Substitutions in a minibinder for bacterial peptide deformylase

Target, bacterial peptide deformylase: MAILPVLVYPDPELKKVSEPVDFNEDLSEVLKDLLETMYDAPGCVGLAAPQCGIHKRILIVDASRNPKVESKYGLMIIINPIIEYSEGEVLAREGCLSLPDLTANVKRAQKIRARFWNENGEEREIEVSDFEARVVLHELDHLDGILFLDRVSSLKTDVFRRKQYMKKEDKAKDKPAVPQTNAPETAGS

Starting binder: QEIETFEEQLELYMKMFGKDNEKKFYKVFDPIFQEYYEALENGDEERLRELDQEFDDELSDFYKSF

In silico complex, binder last:
């Protein structure tokens, strides 16, 4: 049993691009440890291997841990993913174990089709939308060394303090930016 | 009506960039803040808009330097 340390920004290991998995290698211990790490974190709905210093193209998602959404697939172990199709755009709030003090409003595709291999080396194709799609895309970005800070339209207006871990863990929703008070062209007073 | 203070926004930036980078942050951004306050006092709306964009751009560049 191993709860892996989760790397925290600005650790440069988070910016590395992960390598494809070769299915000749035994992944059972890595997958077991990643699953234990995700489920140990309260309300965590996804985890990518590079967040634990394992630079392989492996991510896990369980959107059913968010009680406010219907999860089409529940727990997914996603290896060597390729996004084949995406459509739409949704702005919503994201958090990340690797950015424990921050949340941000991030635009992502509303619906995606993804192809990948599961824990048994079997090829799968899925379609997911809204929150479940957002989680997949968030974790996929980690495989390319991309954090949600890289995705915001403005670091000034779209990034926020994480108020409390337990209160904010499942709140990825559309929110307007707060008024600018330090350099606003259009602010009244 | 809720308005974030300058101090609250600075605290956010320190979380975003790390407390150890505070001195570097102010070295980069204090000139922009000074020009902003001068433009505000002079009512120079065009300069304020330029400085807002410069601040946005510099935040992005500062983040990418890590």
């Amino acid at each position: 049993m191993a709860i892996l340390p989760v790397l925290v920004y600005p650790d440069p290991e988070l910016k590395k691009v992960s390598e494809p998995v070769d299915f000749n290698e035994d992944l059972s211990e890595v997958l077991k440890d990643l699953l234990e790490t995700m489920y140990d974190a309260p309300g965590c709905v996804g985890l990518a291997a590079p967040q634990c210093g394992i630079h392989k193209r492996i991510l896990i998602v369980d959107a059913s841990r968010n009680p406010k959404v219907e999860s089409k697939y529940g727990l997914m172990i996603i290896i060597n993913p390729i996004i084949e199709y995406s459509e739409g755009e949704v702005l919503a709030r994201e958090g990340c174990l690797s950015l424990p003090d921050l949340t941000a409003n991030v635009k992502r595709a509303q619906k995606i089709r993804a192809r990948f291999w599961n824990e048994n080396g079997e090829e799968r194709e899925i379609e997911v939308s809204d929150f479940e799609a957002r989680v997949v895309l968030h974790e996929l970005d980690h495989l390319d060394g991309i954090l949600f800070l890289d995705r915001v339209s403005s670091l000034k207006t779209d990034v926020f303090r994480r108020k409390q871990y337990m209160k904010k863990e499942d709140k990825a929703k559309d929110k307007p930016a707060v008024p600018q008070t330090n350099a606003p062209e259009t602010a009244g007073s | 009506q809720e308005i974030e203070t300058f101090e609250e926004q600075l605290e956010l930036y320190m979380k975003m960039f790390g407390k150890d980078n505070e001195k570097k942050f102010y070295k980069v951004f204090d000139p922009i803040f000074q020009e902003y306050y001068e433009a505000l006092e002079n009512g120079d709306e065009e300069r304020l808009r330029e400085l807002d964009q410069e601040f946005d751009d510099e935040l992005s560049d500062f983040y990418k330097s890590f």

All structures and binding outcomes described here are computed predictions rather than laboratory measurements.

What happens when the starting binder receives p.Ile3His, p.Arg49His and p.Phe55His?

Result: The modelled interface deteriorates. Histidine replaces a hydrophobic residue in the opening loop, and a charged and an aromatic residue in helix 3. Neither the start nor this variant has a reliable placement on the target, so contacts cannot explain the difference. The start remains the current lead.

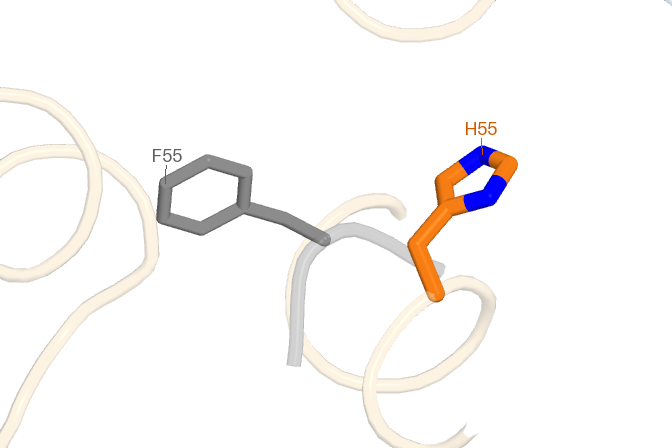
Binder p.Phe55His, with the old binder overlaid on the new pose, in the close-up colours of gray for old side chains, orange for new and blue for target residues, though none is near enough to appear here. The close-ups each come from a single predicted structure, whose polar contacts are dashed; a bond that most other predictions lack is treated as absent in the text.

How do p.Asp52Gln and p.Phe55Ser, both in helix 3, fare?

Result: This pair makes the modelled interface deteriorate. It removes a negative charge and trades an aromatic ring for a small polar group. The binding position stays uncertain, and neither substitution is kept.

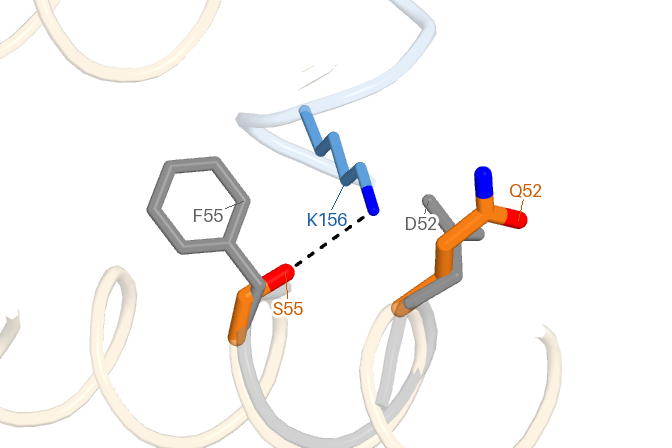
Binder p.Asp52Gln and p.Phe55Ser beside target Lys156, with the old binder overlaid on the new pose.

What about p.Glu45Pro with p.Asp52Tyr?

Result: Again the modelled interface deteriorates. Helix 3 loses acidic side chains and gains a bulky ring and a proline, which can disrupt a helix. Without a dependable pose the cause is unclear, and the start is retained.

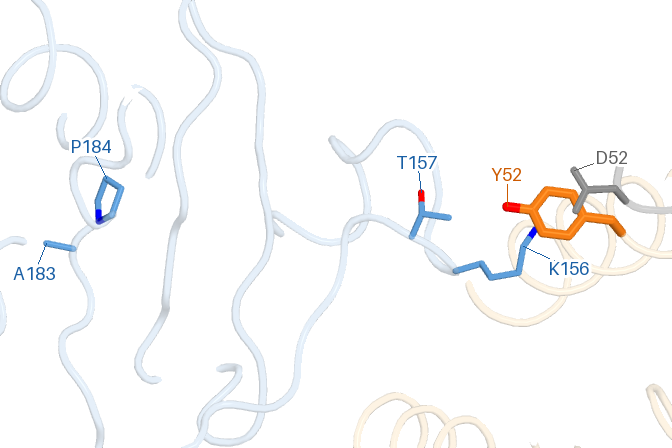
Binder p.Asp52Tyr with target Lys156, Thr157, Ala183 and Pro184.

What follows from p.Glu4Leu, p.Glu45Lys and p.Phe55Glu?

Result: The modelled interface deteriorates relative to the start. The opening loop becomes more hydrophobic, while helix 3 has one charge reversed and another put in place of a ring. There are no trustworthy contacts to interpret, and the variant is dropped.

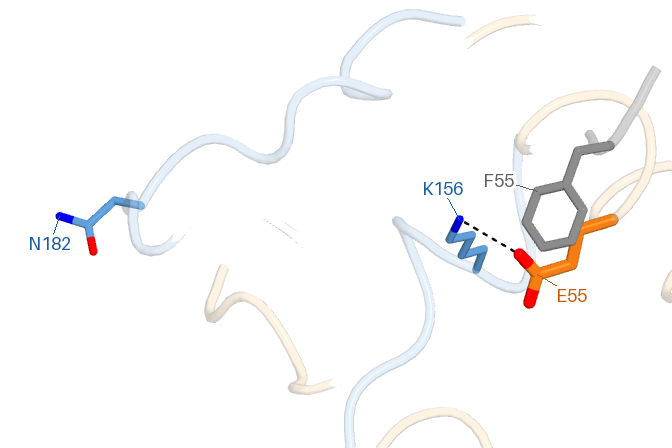
Binder p.Phe55Glu with target Lys156 and Asn182.

How does the binder respond to p.Glu8Val, p.Met16Ala and p.Asp52Tyr?

Result: Its modelled interface deteriorates. Helix 1 loses a charge and most of the methionine side chain, and helix 3 exchanges an acid for a ring. The placement is still too uncertain to suggest why, so the start stays in the lead.

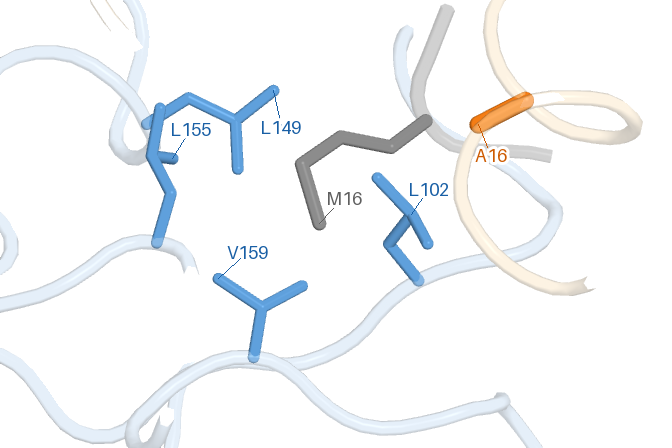
Binder p.Met16Ala with target Leu102, Leu149, Leu155 and Val159.

What do p.Ile3Lys and p.Met16Val do together?

Result: The modelled interface improves greatly, and a well-defined pose appears. Binder Val16, in helix 1, nestles against target Tyr9 and Leu102, while Lys3 in the opening loop makes no consistent contact. A compact, branched hydrophobic side chain may suit this patch better than long methionine or tiny alanine, although valine is not tested alone. Both substitutions enter the current lead.

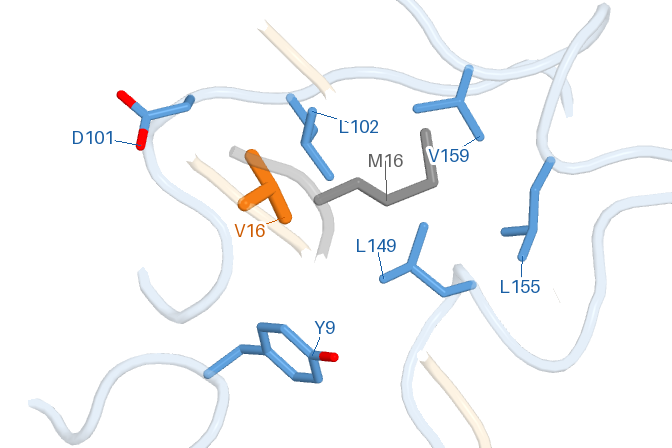
Binder p.Met16Val with target Tyr9, Asp101, Leu102, Leu149, Leu155 and Val159.

What is the effect of adding p.Lys15Ser and p.Phe66Leu?

Result: The modelled interface deteriorates. In helix 1, binder Lys15 forms a salt bridge with target Asp101, whereas short, uncharged serine only grazes that area. At the binder's tail, Phe66 lies against target Tyr9, Pro10, Lys15 and Leu147, but leucine finds no stable partner.

The pose also moves, with target Arg161 pairing with binder Glu11 instead of Glu4. The lost bridge to Asp101 is a plausible cause, though not an isolated one. The current lead stands.

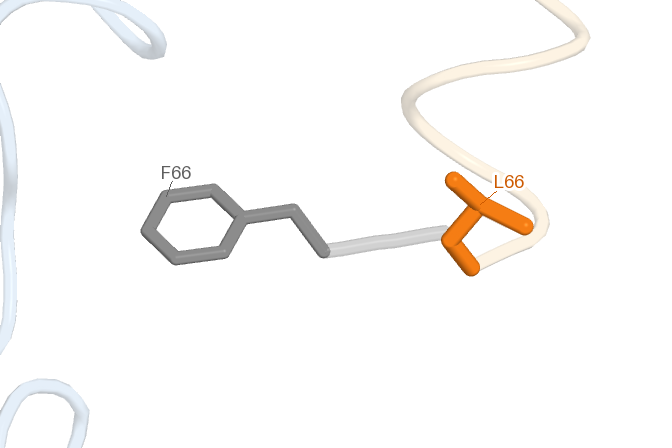
Binder p.Phe66Leu, with the old binder overlaid on the new pose and no target residue close enough to draw.

Where do p.Glu8Asp, p.Leu59Lys and p.Tyr63Met take the design?

Result: The modelled interface deteriorates sharply, leaving no reliable pose. In the current lead, Glu8 in helix 1 makes a backbone hydrogen bond to target Arg161. In helix 3, Leu59 rests on target Leu155 and Lys156, and Tyr63 covers target Tyr9 and Leu149 while hydrogen bonding to Asp150.

Lysine would bring positive charge to a greasy spot beside another lysine, and methionine lacks tyrosine's ring and hydroxyl. Either could matter, as could the shorter acid. None is kept.

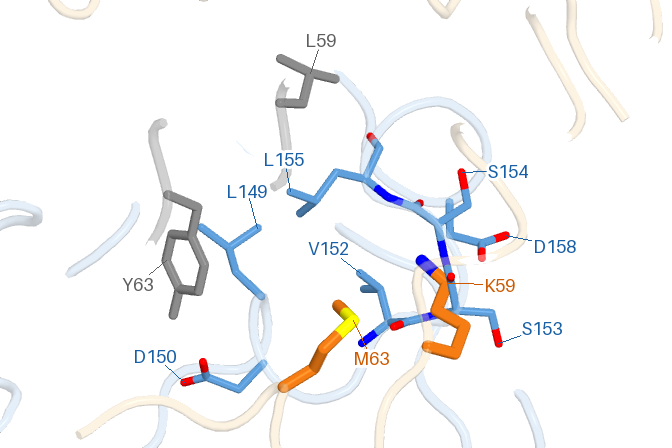
Binder p.Tyr63Met and p.Leu59Lys, overlaid on the earlier pose, near target Leu149, Asp150, Ser154 and Leu155.

What comes of p.Gln9Asn, p.Tyr13Met and p.Phe66Leu?

Result: The modelled interface deteriorates greatly, and the placement becomes uncertain. From helix 1 of the current lead, Gln9 hydrogen bonds to the target backbone at Lys156, and Tyr13 does so at Leu155 and Lys156. Asparagine keeps the amide on a shorter arm, but methionine cannot replace the tyrosine hydroxyl, making position 13 a likely contributor. The tail's ring is removed too, so the blame is not settled. The variant is discarded.

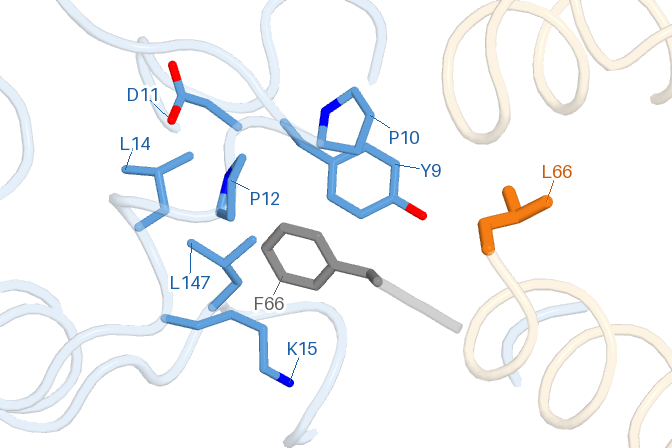
Binder p.Phe66Leu, overlaid on the earlier pose, near target Tyr9, Pro10, Lys15 and Leu147.

How do p.Glu4Leu, p.Asp20Gln and p.Phe66Leu compare with the current lead?

Result: The modelled interface improves. Binder Leu4 gives up glutamate's salt bridge to target Arg161 but still lies against it, perhaps using arginine's hydrocarbon stem. Gln20 in helix 2 only brushes target Pro10, as aspartate does, and Leu66 keeps just a light touch on target Tyr9.

Elsewhere, binder Tyr13 settles onto target Leu155 and Val159, and Tyr63 gains a hydrogen bond to target Lys15. The hydrogen bonds from binder Glu8 to Arg161 and Tyr13 to Lys156 disappear, as does binder Phe17's contact with Leu149. No single substitution can be credited, and all three are carried forward. Since Leu66 is tolerated here, its companions probably account for the earlier setbacks.

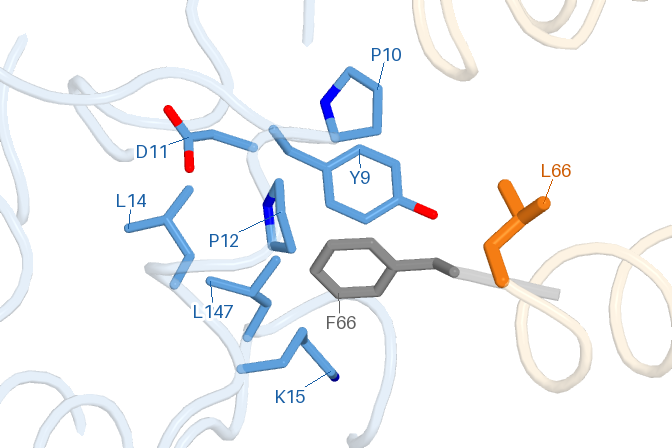
Binder p.Phe66Leu with target Tyr9, Pro10, Lys15 and Leu147.

What changes with p.Phe17Arg and p.Tyr63Phe?

Result: The modelled interface deteriorates severely, and no dependable pose survives. Binder Phe17 in helix 1 sits against target Tyr9, where arginine would place a charge in a largely nonpolar patch. Phenylalanine at 63 keeps the ring but lacks the hydroxyl that bonds to target Lys15 and Asp150. Either change could be responsible, and both are rejected.

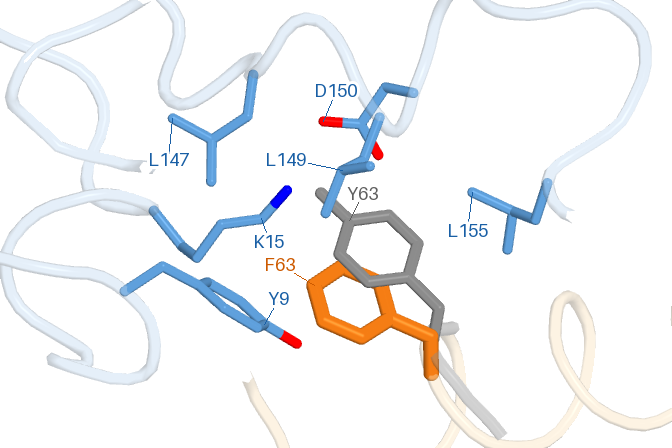
Binder p.Tyr63Phe, overlaid on the earlier pose, near target Tyr9, Lys15, Leu149 and Asp150.

What do p.Tyr37Lys, p.Asp52Glu and p.Phe55Tyr bring?

Result: With these, the modelled interface improves. Position 37, in helix 2, has no lasting target contact before or after. In helix 3, the longer Glu52 preserves aspartate's salt bridge to target Lys156, though not its close packing, and Tyr55 rests on that lysine as phenylalanine does.

An acid for the lysine's charged tip and a ring for its stem make chemical sense, but the previous lead has both already. Binder Asp56 also packs less against target Ser154, and Tyr63 loses its bond to target Lys15, so the contacts do not explain the gain. All three join the current lead.

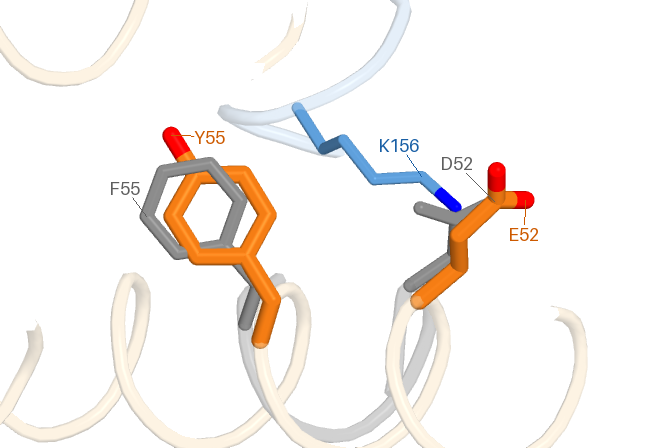
Binder p.Asp52Glu and p.Phe55Tyr with target Lys156.

How does the pairing of p.Glu2Asp and p.Tyr13Phe turn out?

Result: The modelled interface deteriorates. In the binder's opening loop, Glu2 only skims target Phe160, whereas Asp2 lies against it and forms a salt bridge with target Arg93. Binder Phe13 still covers target Leu155 and Val159 but cannot hydrogen bond to the Leu155 backbone. The missing hydroxyl seems the likelier cause, and the current lead is unchanged.

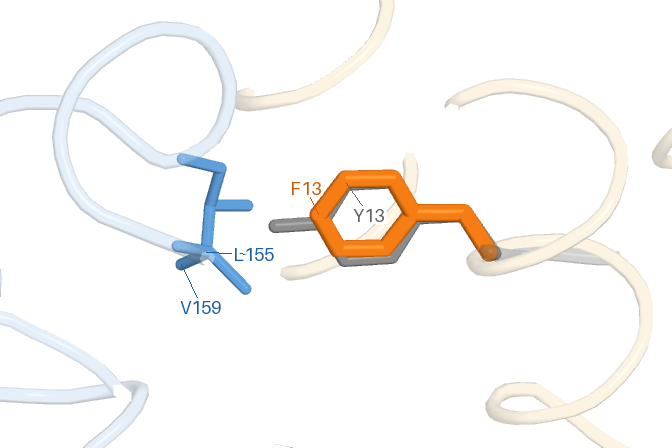
Binder p.Tyr13Phe with target Leu155 and Val159.

What if p.Glu2Asp is combined with p.Gln9Asn?

Result: The modelled interface is essentially unchanged. Binder Asp2 again reaches target Arg93 and Phe160. Asn9, like glutamine, touches target Lys156 and hydrogen bonds to its backbone, while binder Leu12 loses contact with target Arg161. The pair is not adopted, but its tolerance strengthens the inference that replacing Tyr13 harms the earlier variants containing Asp2 or Asn9.

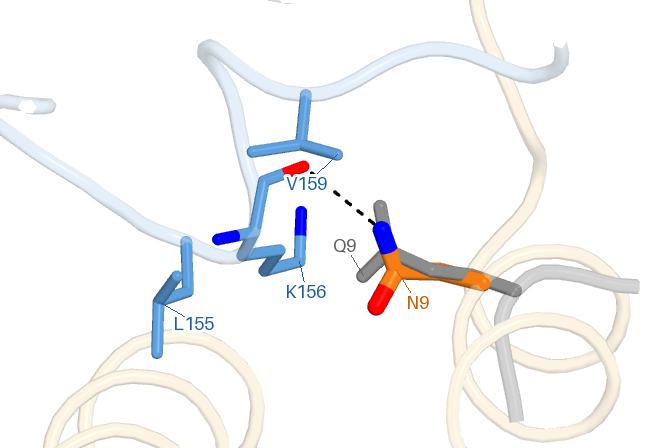
Binder p.Gln9Asn with target Leu155, Lys156 and Val159.

What is the outcome of p.Glu2Asp, p.Gln9Asn and p.Lys27Ala?

Result: The modelled interface holds about level. Binder position 27, in helix 2, makes no regular target contact as either residue. Asn9 keeps its backbone bond, but Asp2 now only skims target Phe160, suggesting that its bridge to Arg93 is unreliable. Binder Glu52 moves closer against target Lys156, and Leu12 again leaves target Arg161. The current lead is retained.

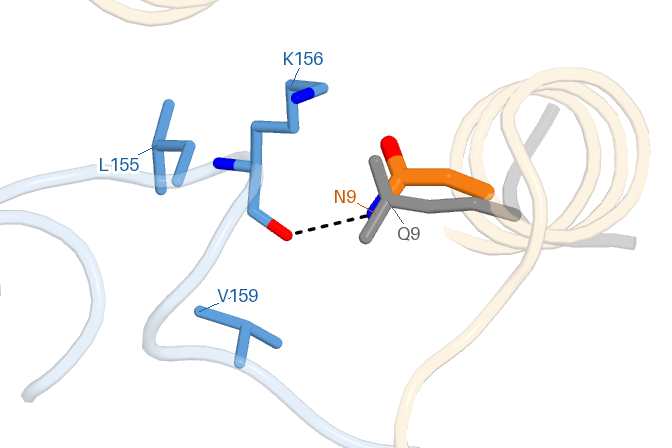
Binder p.Gln9Asn with target Leu155, Lys156 and Val159.

The best design overall carries p.Ile3Lys, p.Glu4Leu, p.Met16Val, p.Asp20Gln, p.Tyr37Lys, p.Asp52Glu, p.Phe55Tyr and p.Phe66Leu. Its modelled interface is greatly improved over the start and is predicted with confidence.

Final binder: QEKLTFEEQLELYMKVFGKQNEKKFYKVFDPIFQEYKEALENGDEERLRELEQEYDDELSDFYKSL

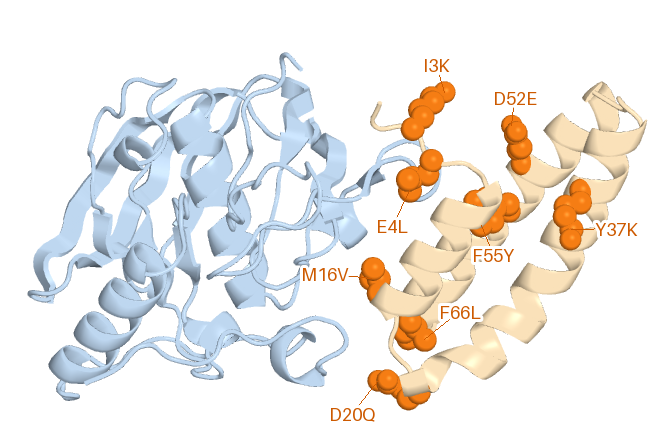
The whole final complex, with the target pale blue, the binder pale orange and side chains that differ from the start as orange spheres.

What does this target want from a binder?

The predictions favor hydrophobic side chains on helices 1 and 3. Binder Leu12, Val16, Phe17 and Leu59 together cover target Tyr9, Leu102 and Leu155, while Leu4 and Leu12 lie along target Arg161. They also favor tyrosine at binder positions 13 and 63, where a ring packs and a hydroxyl bonds, to the target's Leu155 backbone and Asp150 respectively.

Around this core, the models favor a positive residue at binder position 15 facing target Asp101. Target Lys156 is met by an acid at 52, an aromatic ring at 55 and an amide of either length at 9, while binder Asp56 lies against it and hydrogen bonds to target Ser154.

The predictions argue against removing either tyrosine hydroxyl, putting charges at 17 or 59, or losing the charge at 15, though each warning rests on combined substitutions. A ring at 66 and an acid at 4 appear dispensable.